User: The target is a TPR repeat-containing protein from Cuniculiplasma: MGFLSLRRNRTKSAVVNLESENDRIEPYMVKVLEKDHEKRTMNYEKNSSLAYEYVSSSLILAEVYAKIGKMDDARKLLDSSKNEIDKIESVEKRNTMETLYGKVEKRIH

The starting design is a nanobody: QVQLVESGGGLVQVGGSLRLSCVVSGSVSFIISIGWYRQAPGKRREMVADIFTFGITYYAGSVKGRFTISRDNAKKTSYLQMNNVKPEDTGVYYCRLGSFDSYWGQGTQVTVSS

Structure prediction before any mutation:
Amino acid sequence: MGFLSLRRNRTKSAVVNLESENDRIEPYMVKVLEKDHEKRTMNYEKNSSLAYEYVSSSLILAEVYAKIGKMDDARKLLDSSKNEIDKIESVEKRNTMETLYGKVEKRIH
Amino acid sequence: QVQLVESGGGLVQVGGSLRLSCVVSGSVSFIISIGWYRQAPGKRREMVADIFTFGITYYAGSVKGRFTISRDNAKKTSYLQMNNVKPEDTGVYYCRLGSFDSYWGQGTQVTVSS
């Protein structure tokens, strides 16, 4: 999404509102993803083979926090997941998480 | 590329039932949830129901107890069972696939008549 598209979203009388609604993060999504991340964090603490589940929940929540302007919270999740990506055994899953990490990092910076 | 195709919309009488389907085609590397939204003329698009990959469902208060969302992972399909429909349920129903990005279907019209 380009910067010009975001600027158009400031006019209330245009179809541009469909784009801002398409990107809207609802409060229920935040709550559900927070609960899921908490659960996956607890599971990972008990079972070191669950790095993918932990990292994926962390990065998803970080992206959502960044989209709603909670940049410090997004940064914390990004940082806590950084060293755990290498512990994902599946090459395909690890590559996916590295890509997601990069997307979140870019959004925060 | 990912495509979402809704079906099952149409005319339904007040108190009746209708079942919507959303079929996902293409490859998505990571799915968070599949949900249903609706938009009535002159109103904002609103969430109706959402089902997350890990099994949690969420419903708008106005449809809770009347609508049921489900999914069939083998068919890559989400269903919205609409029971005891009311005039305020009239609108265009959109399927949304939540990944890192959001994907939307073209919508299917539901019209509740008295």

How does it sit on the target?

Advisor: It lies mainly against helices. With each chain numbered sequentially, binder Y37 and D50 hydrogen-bond to target Y28, while M47, F52 and Y58 pack around that ring. In CDR1, F30 and I32 meet target I60, and in CDR3, F100 rests against a patch around target L100.

The structures are computed rather than measured, as is every verdict on whether a mutation strengthens, weakens or maintains binding. Each design modifies the parent sequence, meaning the best binder so far.

User: Binder F100 touches target E63, L100, K103 and V104. What does F100W do?

Advisor: Predicted affinity is about the same, so the parent sequence stays. Tryptophan keeps those partners, reaches target I60 and makes a backbone hydrogen bond to K67. The site seems to accept a larger ring without rewarding it.

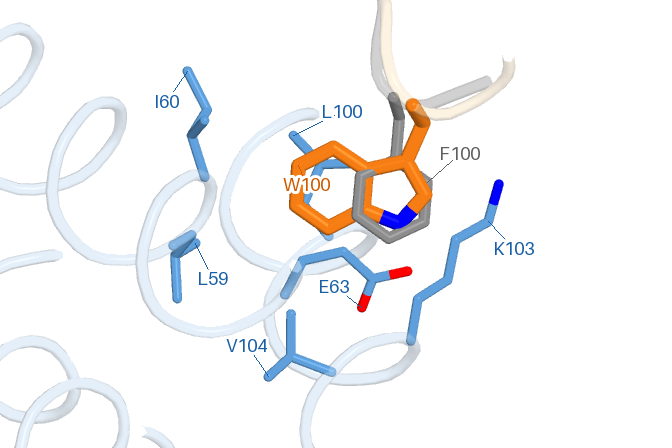
F100W, with the old side chain gray, the new one orange, and target residues including I60, E63, L100 and K103 blue. Throughout, dashed lines are the polar contacts of just the one model drawn; the text counts only contacts that most of the models share.

User: Binder D50 packs against target Y28 and hydrogen-bonds to it. What about D50Y?

Advisor: Predicted affinity is lower. The tyrosine meets target M29 instead, the pose shifts, and binder Y37, M47 and F52 all lose target Y28. Its bulk probably disrupts that cluster, and new contacts elsewhere do not compensate.

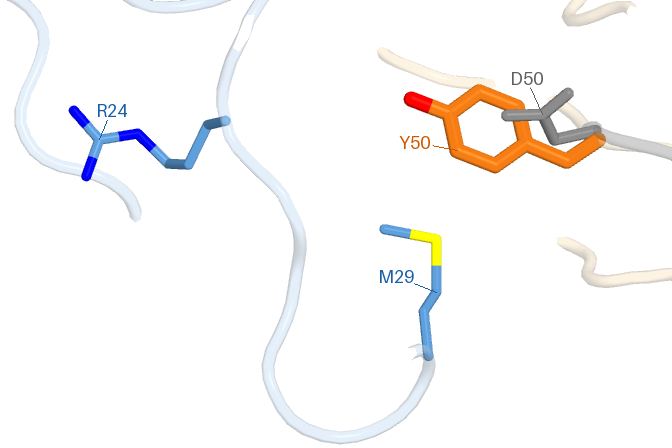
D50Y near target R24 and M29, with the old binder laid onto the new pose.

User: And F54Y, where the binder's phenylalanine lies against target D36?

Advisor: This leaves predicted affinity essentially unchanged, and it is not kept. Tyrosine retains target D36 and adds R40, while binder F100 loses target V104. The extra hydroxyl appears to be tolerated among these charged neighbours.

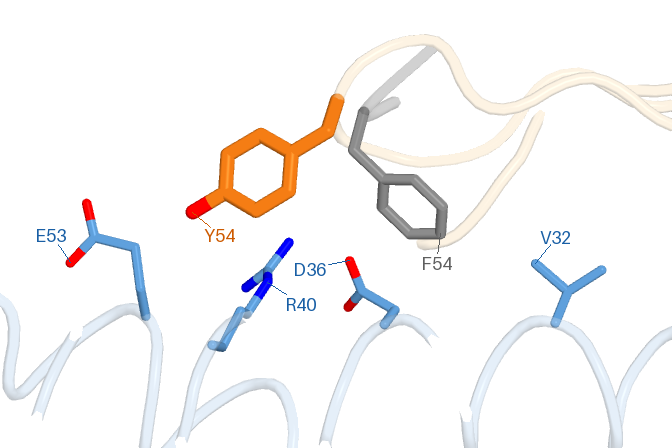
F54Y beside target V32, D36, R40 and E53.

User: F100A removes the ring that meets target E63, L100, K103 and V104. What happens?

Advisor: Predicted affinity is far lower, and the binder cannot be placed reliably. A methyl group is presumably too small to cover the nonpolar surface that either aromatic residue covers.

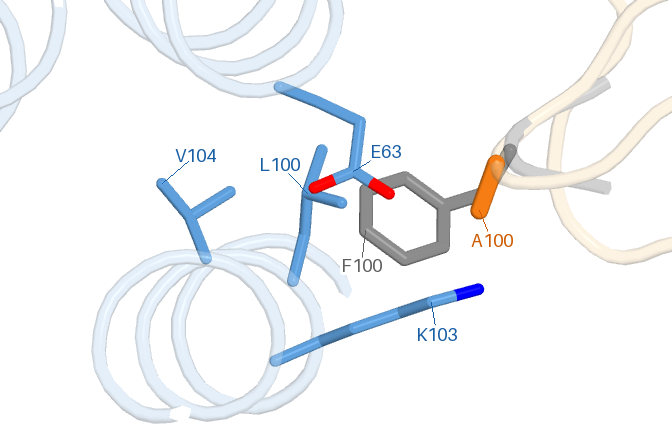
F100A with target E63, L100, K103 and V104.

User: What if D50K reverses the charge of the aspartate bonded to target Y28?

Advisor: The design has lower predicted affinity. Lysine only grazes target R24 and M29, and the binder shifts, again pulling Y37, M47 and F52 away from target Y28. Both replacements suggest that a short hydrogen-bond acceptor helps organize this region.

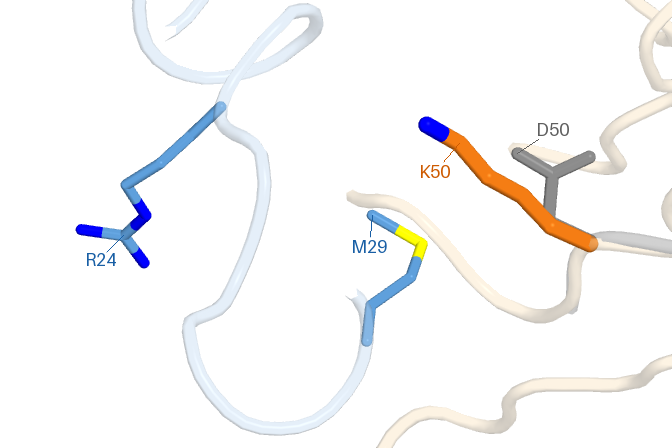
D50K near target R24 and M29, with the old binder superimposed on the new pose.

User: Binder D101 has no consistent target contact. How does D101R fare?

Advisor: Predicted affinity is far higher, and this becomes the parent sequence. Arginine merely brushes target D23 and K67, while binder F54 loses target D36 and binder F100 loses target V104, so the contacts do not explain the gain. Replacing a negative charge with a positive one near target D23 may help, although the positive K67 is also close.

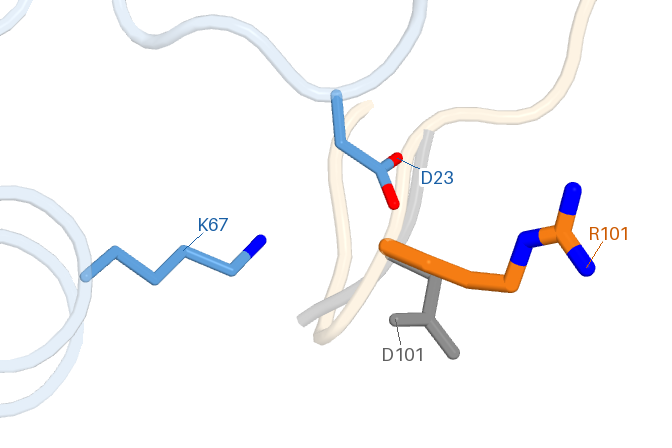
D101R near target D23 and K67, with the old binder overlaid on the new pose.

User: Binder F54 now rests on target R40 and S56. What does F54L give?

Advisor: It gives lower predicted affinity. Leucine holds target R40 but loses S56, perhaps because its short, branched side chain spans this surface less well than a ring.

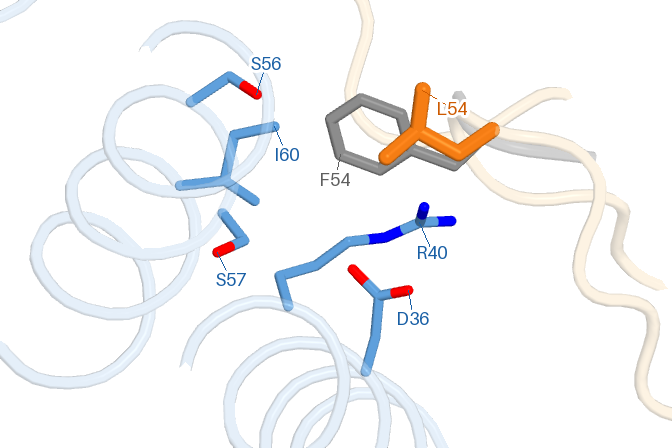
F54L among target D36, R40, S56, S57 and I60.

User: Binder S102 hydrogen-bonds to the backbone of target N22, and through its own backbone to target D23. What about S102R?

Advisor: Here predicted affinity is lower. Arginine packs against both residues without those bonds, and binder R45 loses its hydrogen bond to target N22. The new charge also lies close to target K67, so repulsion may add to the cost.

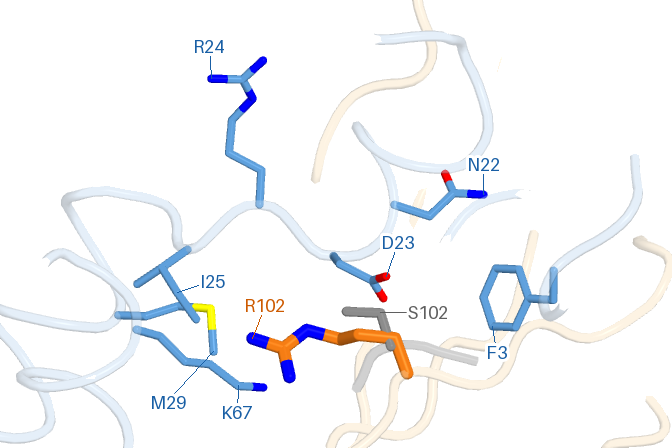
S102R with nearby target residues including N22, D23 and K67.

User: Binder F52 contacts target Y28, M29, V32 and L33. What follows from F52L?

Advisor: Predicted affinity is much lower. Leucine reaches only target M29 and V32. Binder I32 also loses target L33, and the hydrogen bonds from binder Y37 and R45 to target Y28 and N22 disappear. The broad ring probably seats this hydrophobic patch and steadies the contacts around it.

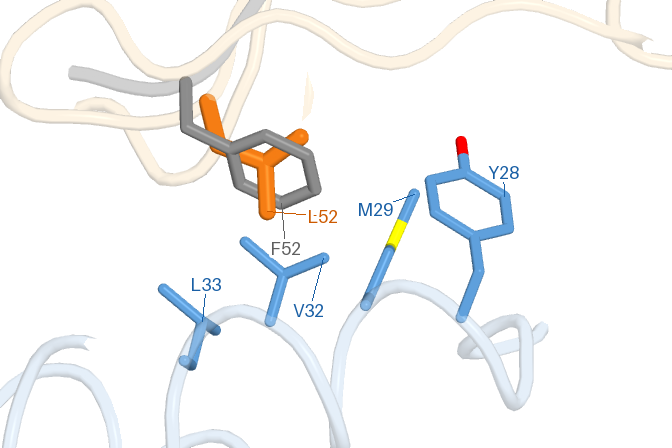
F52L against target Y28, M29, V32 and L33.

User: Binder R101 lightly touches target D23 and K67. How does R101P compare?

Advisor: It comes out lower in predicted affinity. Proline makes only faint contact with target D23, binder F100 loses its backbone hydrogen bond to target K67, and packing changes elsewhere. Losing the positive charge or constraining the loop could each contribute.

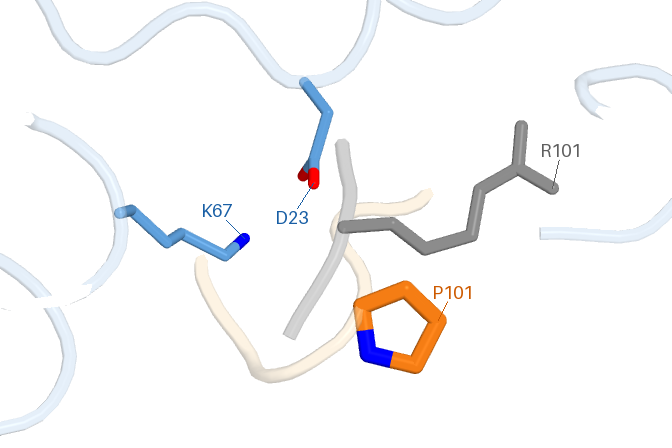
R101P beside target D23 and K67.

User: Binder F100 currently packs against target E63, L100 and K103, with backbone hydrogen bonds to K67 and R107. What does F100D do?

Advisor: Predicted affinity is far lower, and no dependable pose emerges. Despite the nearby positive residues, a small carboxylate likely suits neither nonpolar target L100 nor acidic E63. Together with alanine and tryptophan, this points to a need for a large hydrophobic side chain.

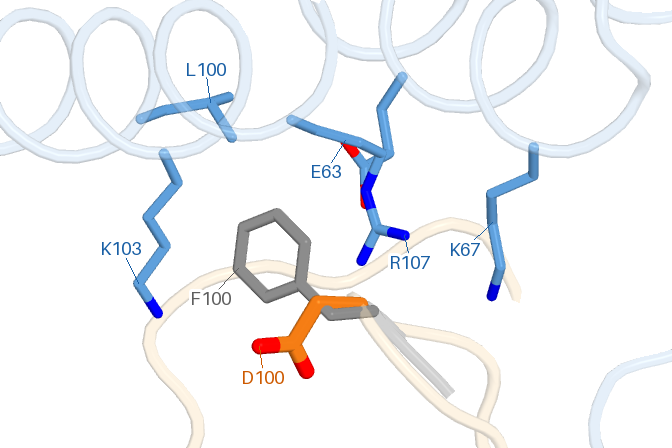
F100D with target E63, K67, L100, K103 and R107.

User: And F54M, replacing the ring on target R40 and S56?

Advisor: Predicted affinity holds roughly level, so the parent sequence keeps F54. Methionine lies against target D36 instead. Its flexible chain may find an alternative fit that branched leucine cannot.

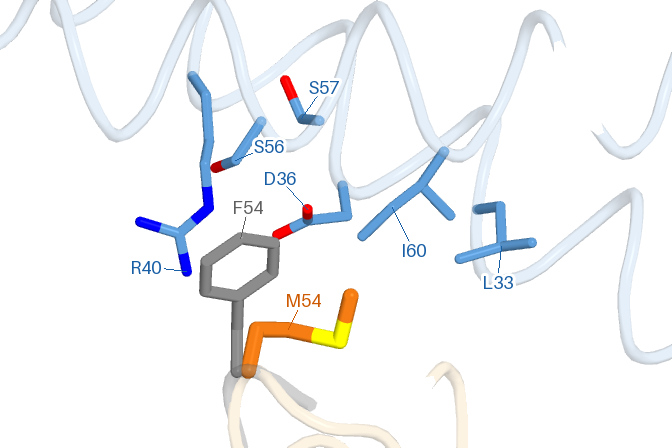
F54M among target residues including D36, R40 and S56.

User: Binder F30 touches target I60 and L100, while F54 touches target R40 and S56. What about F30L+F54H?

Advisor: Predicted affinity is higher, and both mutations join D101R in the parent sequence. L30 packs against target E63 and L100. H54 hydrogen-bonds to target D36 and S56 and also touches R40 and S57, while binder F100 gains packing with target V104 and R107. A ring that can hydrogen-bond plausibly suits the polar patch, but neither mutation appears alone, so the credit cannot be divided.

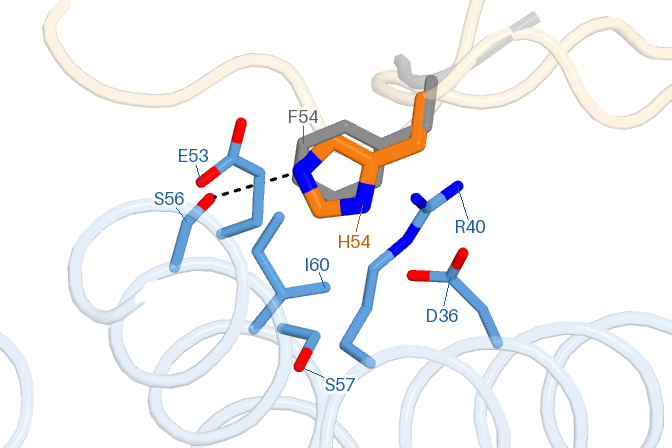
F54H with target D36, R40, E53, S56, S57 and I60.

User: Binder R96 lies against target M29, and S102 now bonds to target D23 through both side chain and backbone. What does R96D+S102L do?

Advisor: The pair has lower predicted affinity. The binder adopts a different pose, with D96 lacking a stable partner and L102 against target D36. The charge reversal, the loss of serine's bonds, or both could be responsible.

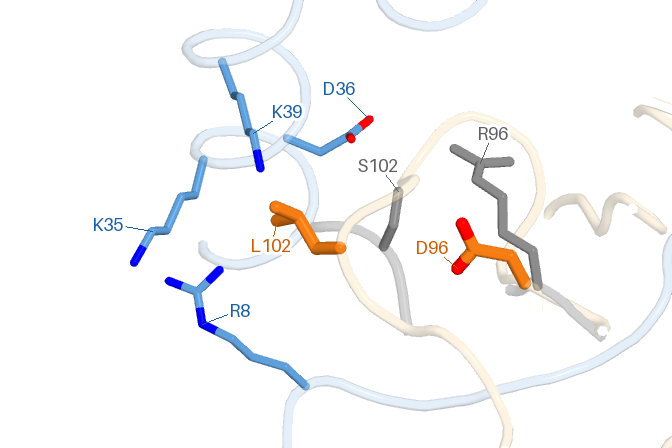
R96D+S102L with target R8, K35, D36 and K39, the old binder laid onto the new pose.

User: R101L+S102I replaces the arginine skimming target D23 and K67 and the serine bonded to D23. How does it fare?

Advisor: Predicted affinity is lower than for the parent sequence. L101 scarcely reaches target K67, and I102 touches target D23 without hydrogen bonds. Binder W104 gains a bond to target D23, but binder R45 loses its bond to target N22, and F100 loses packing with target V104 and R107. This polar region seems to disfavor hydrophobic replacements, though the two effects cannot be separated.

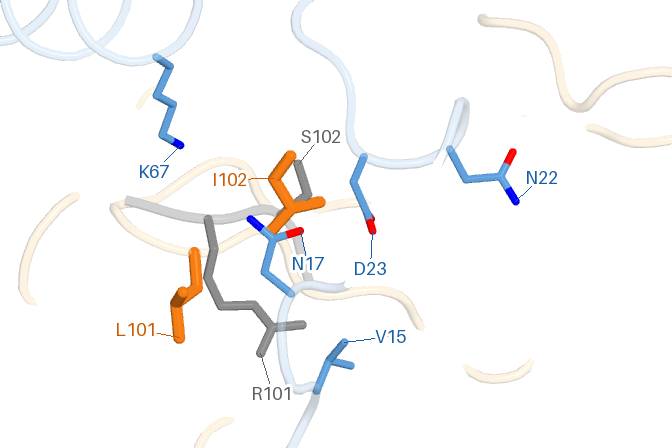
R101L+S102I near target residues including N22, D23 and K67.

User: What about S102T alone, at that serine bonded to target D23?

Advisor: Predicted affinity is little changed, and serine stays. Threonine makes only glancing contact with target N22 and D23. Serine's particular bonds therefore seem dispensable, and being small and polar may matter more.

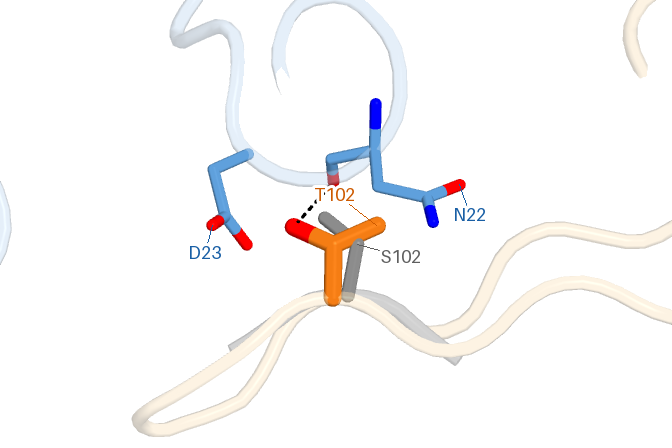
S102T beside target N22 and D23.

User: Binder T53 rests against target I60. What happens with T53P?

Advisor: Predicted affinity is higher, so proline enters the parent sequence. It lightly touches target L33, D36 and I60, and binder L30 gains target I60. Meanwhile, binder I32 loses target L33, Y37 loses its bond to target Y28, and H54 loses packing with target D36. These contacts do not readily explain the gain; proline may hold CDR2 in a favorable shape.

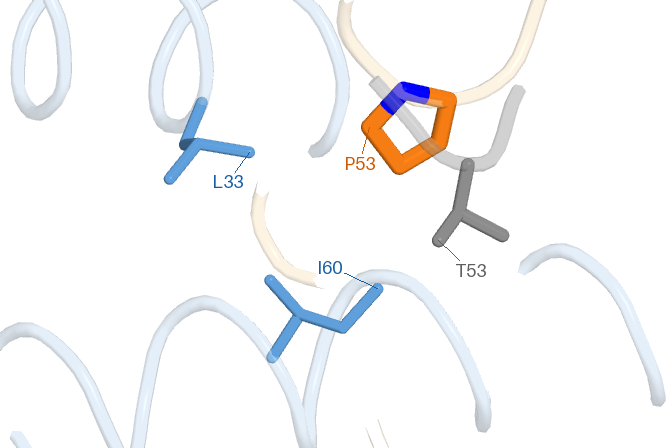
T53P near target L33 and I60.

User: Binder I56 contacts target V32 and D36. What does I56M change?

Advisor: Predicted affinity is comparable, and the mutation is not carried forward. Methionine keeps both partners and adds target K35, while binder P53 and H54 settle against target I60 and D36, respectively. The cost of ordering a flexible chain may offset the extra contact.

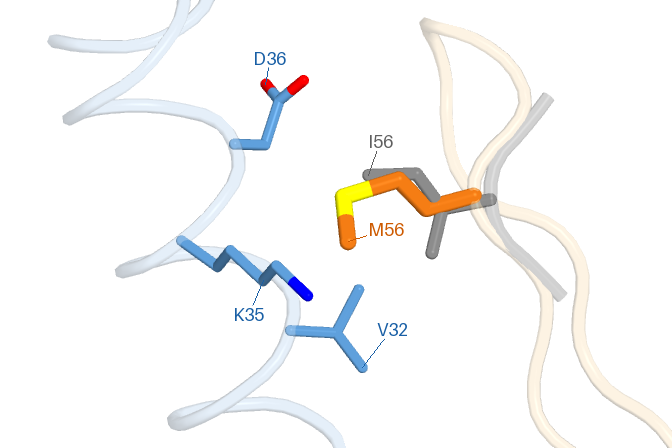
I56M beside target V32, K35 and D36.

User: Which design is best overall?

Advisor: It is F30L+T53P+F54H+D101R, with far higher predicted affinity than the start and a confidently modelled interface: QVQLVESGGGLVQVGGSLRLSCVVSGSVSLIISIGWYRQAPGKRREMVADIFPHGITYYAGSVKGRFTISRDNAKKTSYLQMNNVKPEDTGVYYCRLGSFRSYWGQGTQVTVSS

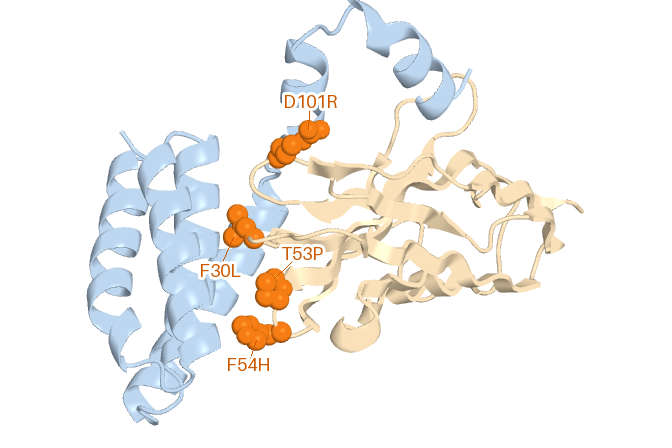
The whole final complex, with the target pale blue, the binder pale orange, and side chains that differ from the start as orange spheres.

User: What does this target want from a binder?

Advisor: The predictions favor aromatic anchors at binder positions 52 and 100: phenylalanine across target Y28, M29, V32 and L33, and phenylalanine or tryptophan against target E63, L100, K103 and V104. They also favor the short binder D50, hydrogen-bonded to target Y28.

Around that core, they favor arginine at binder position 101, a small hydroxyl-bearing residue at 102 and proline at 53. Histidine at 54, bonded to target D36, is favored in combination with leucine at 30, which lies against target I60, E63 and L100.

On the binder, they argue against long or bulky residues at 50, leucine at 52 or 54, small or acidic residues at 100, aspartate or proline at 101, and arginine at 102. Hydrophobic replacements at 101 and 102 also look unfavorable, though that evidence comes only from paired mutations.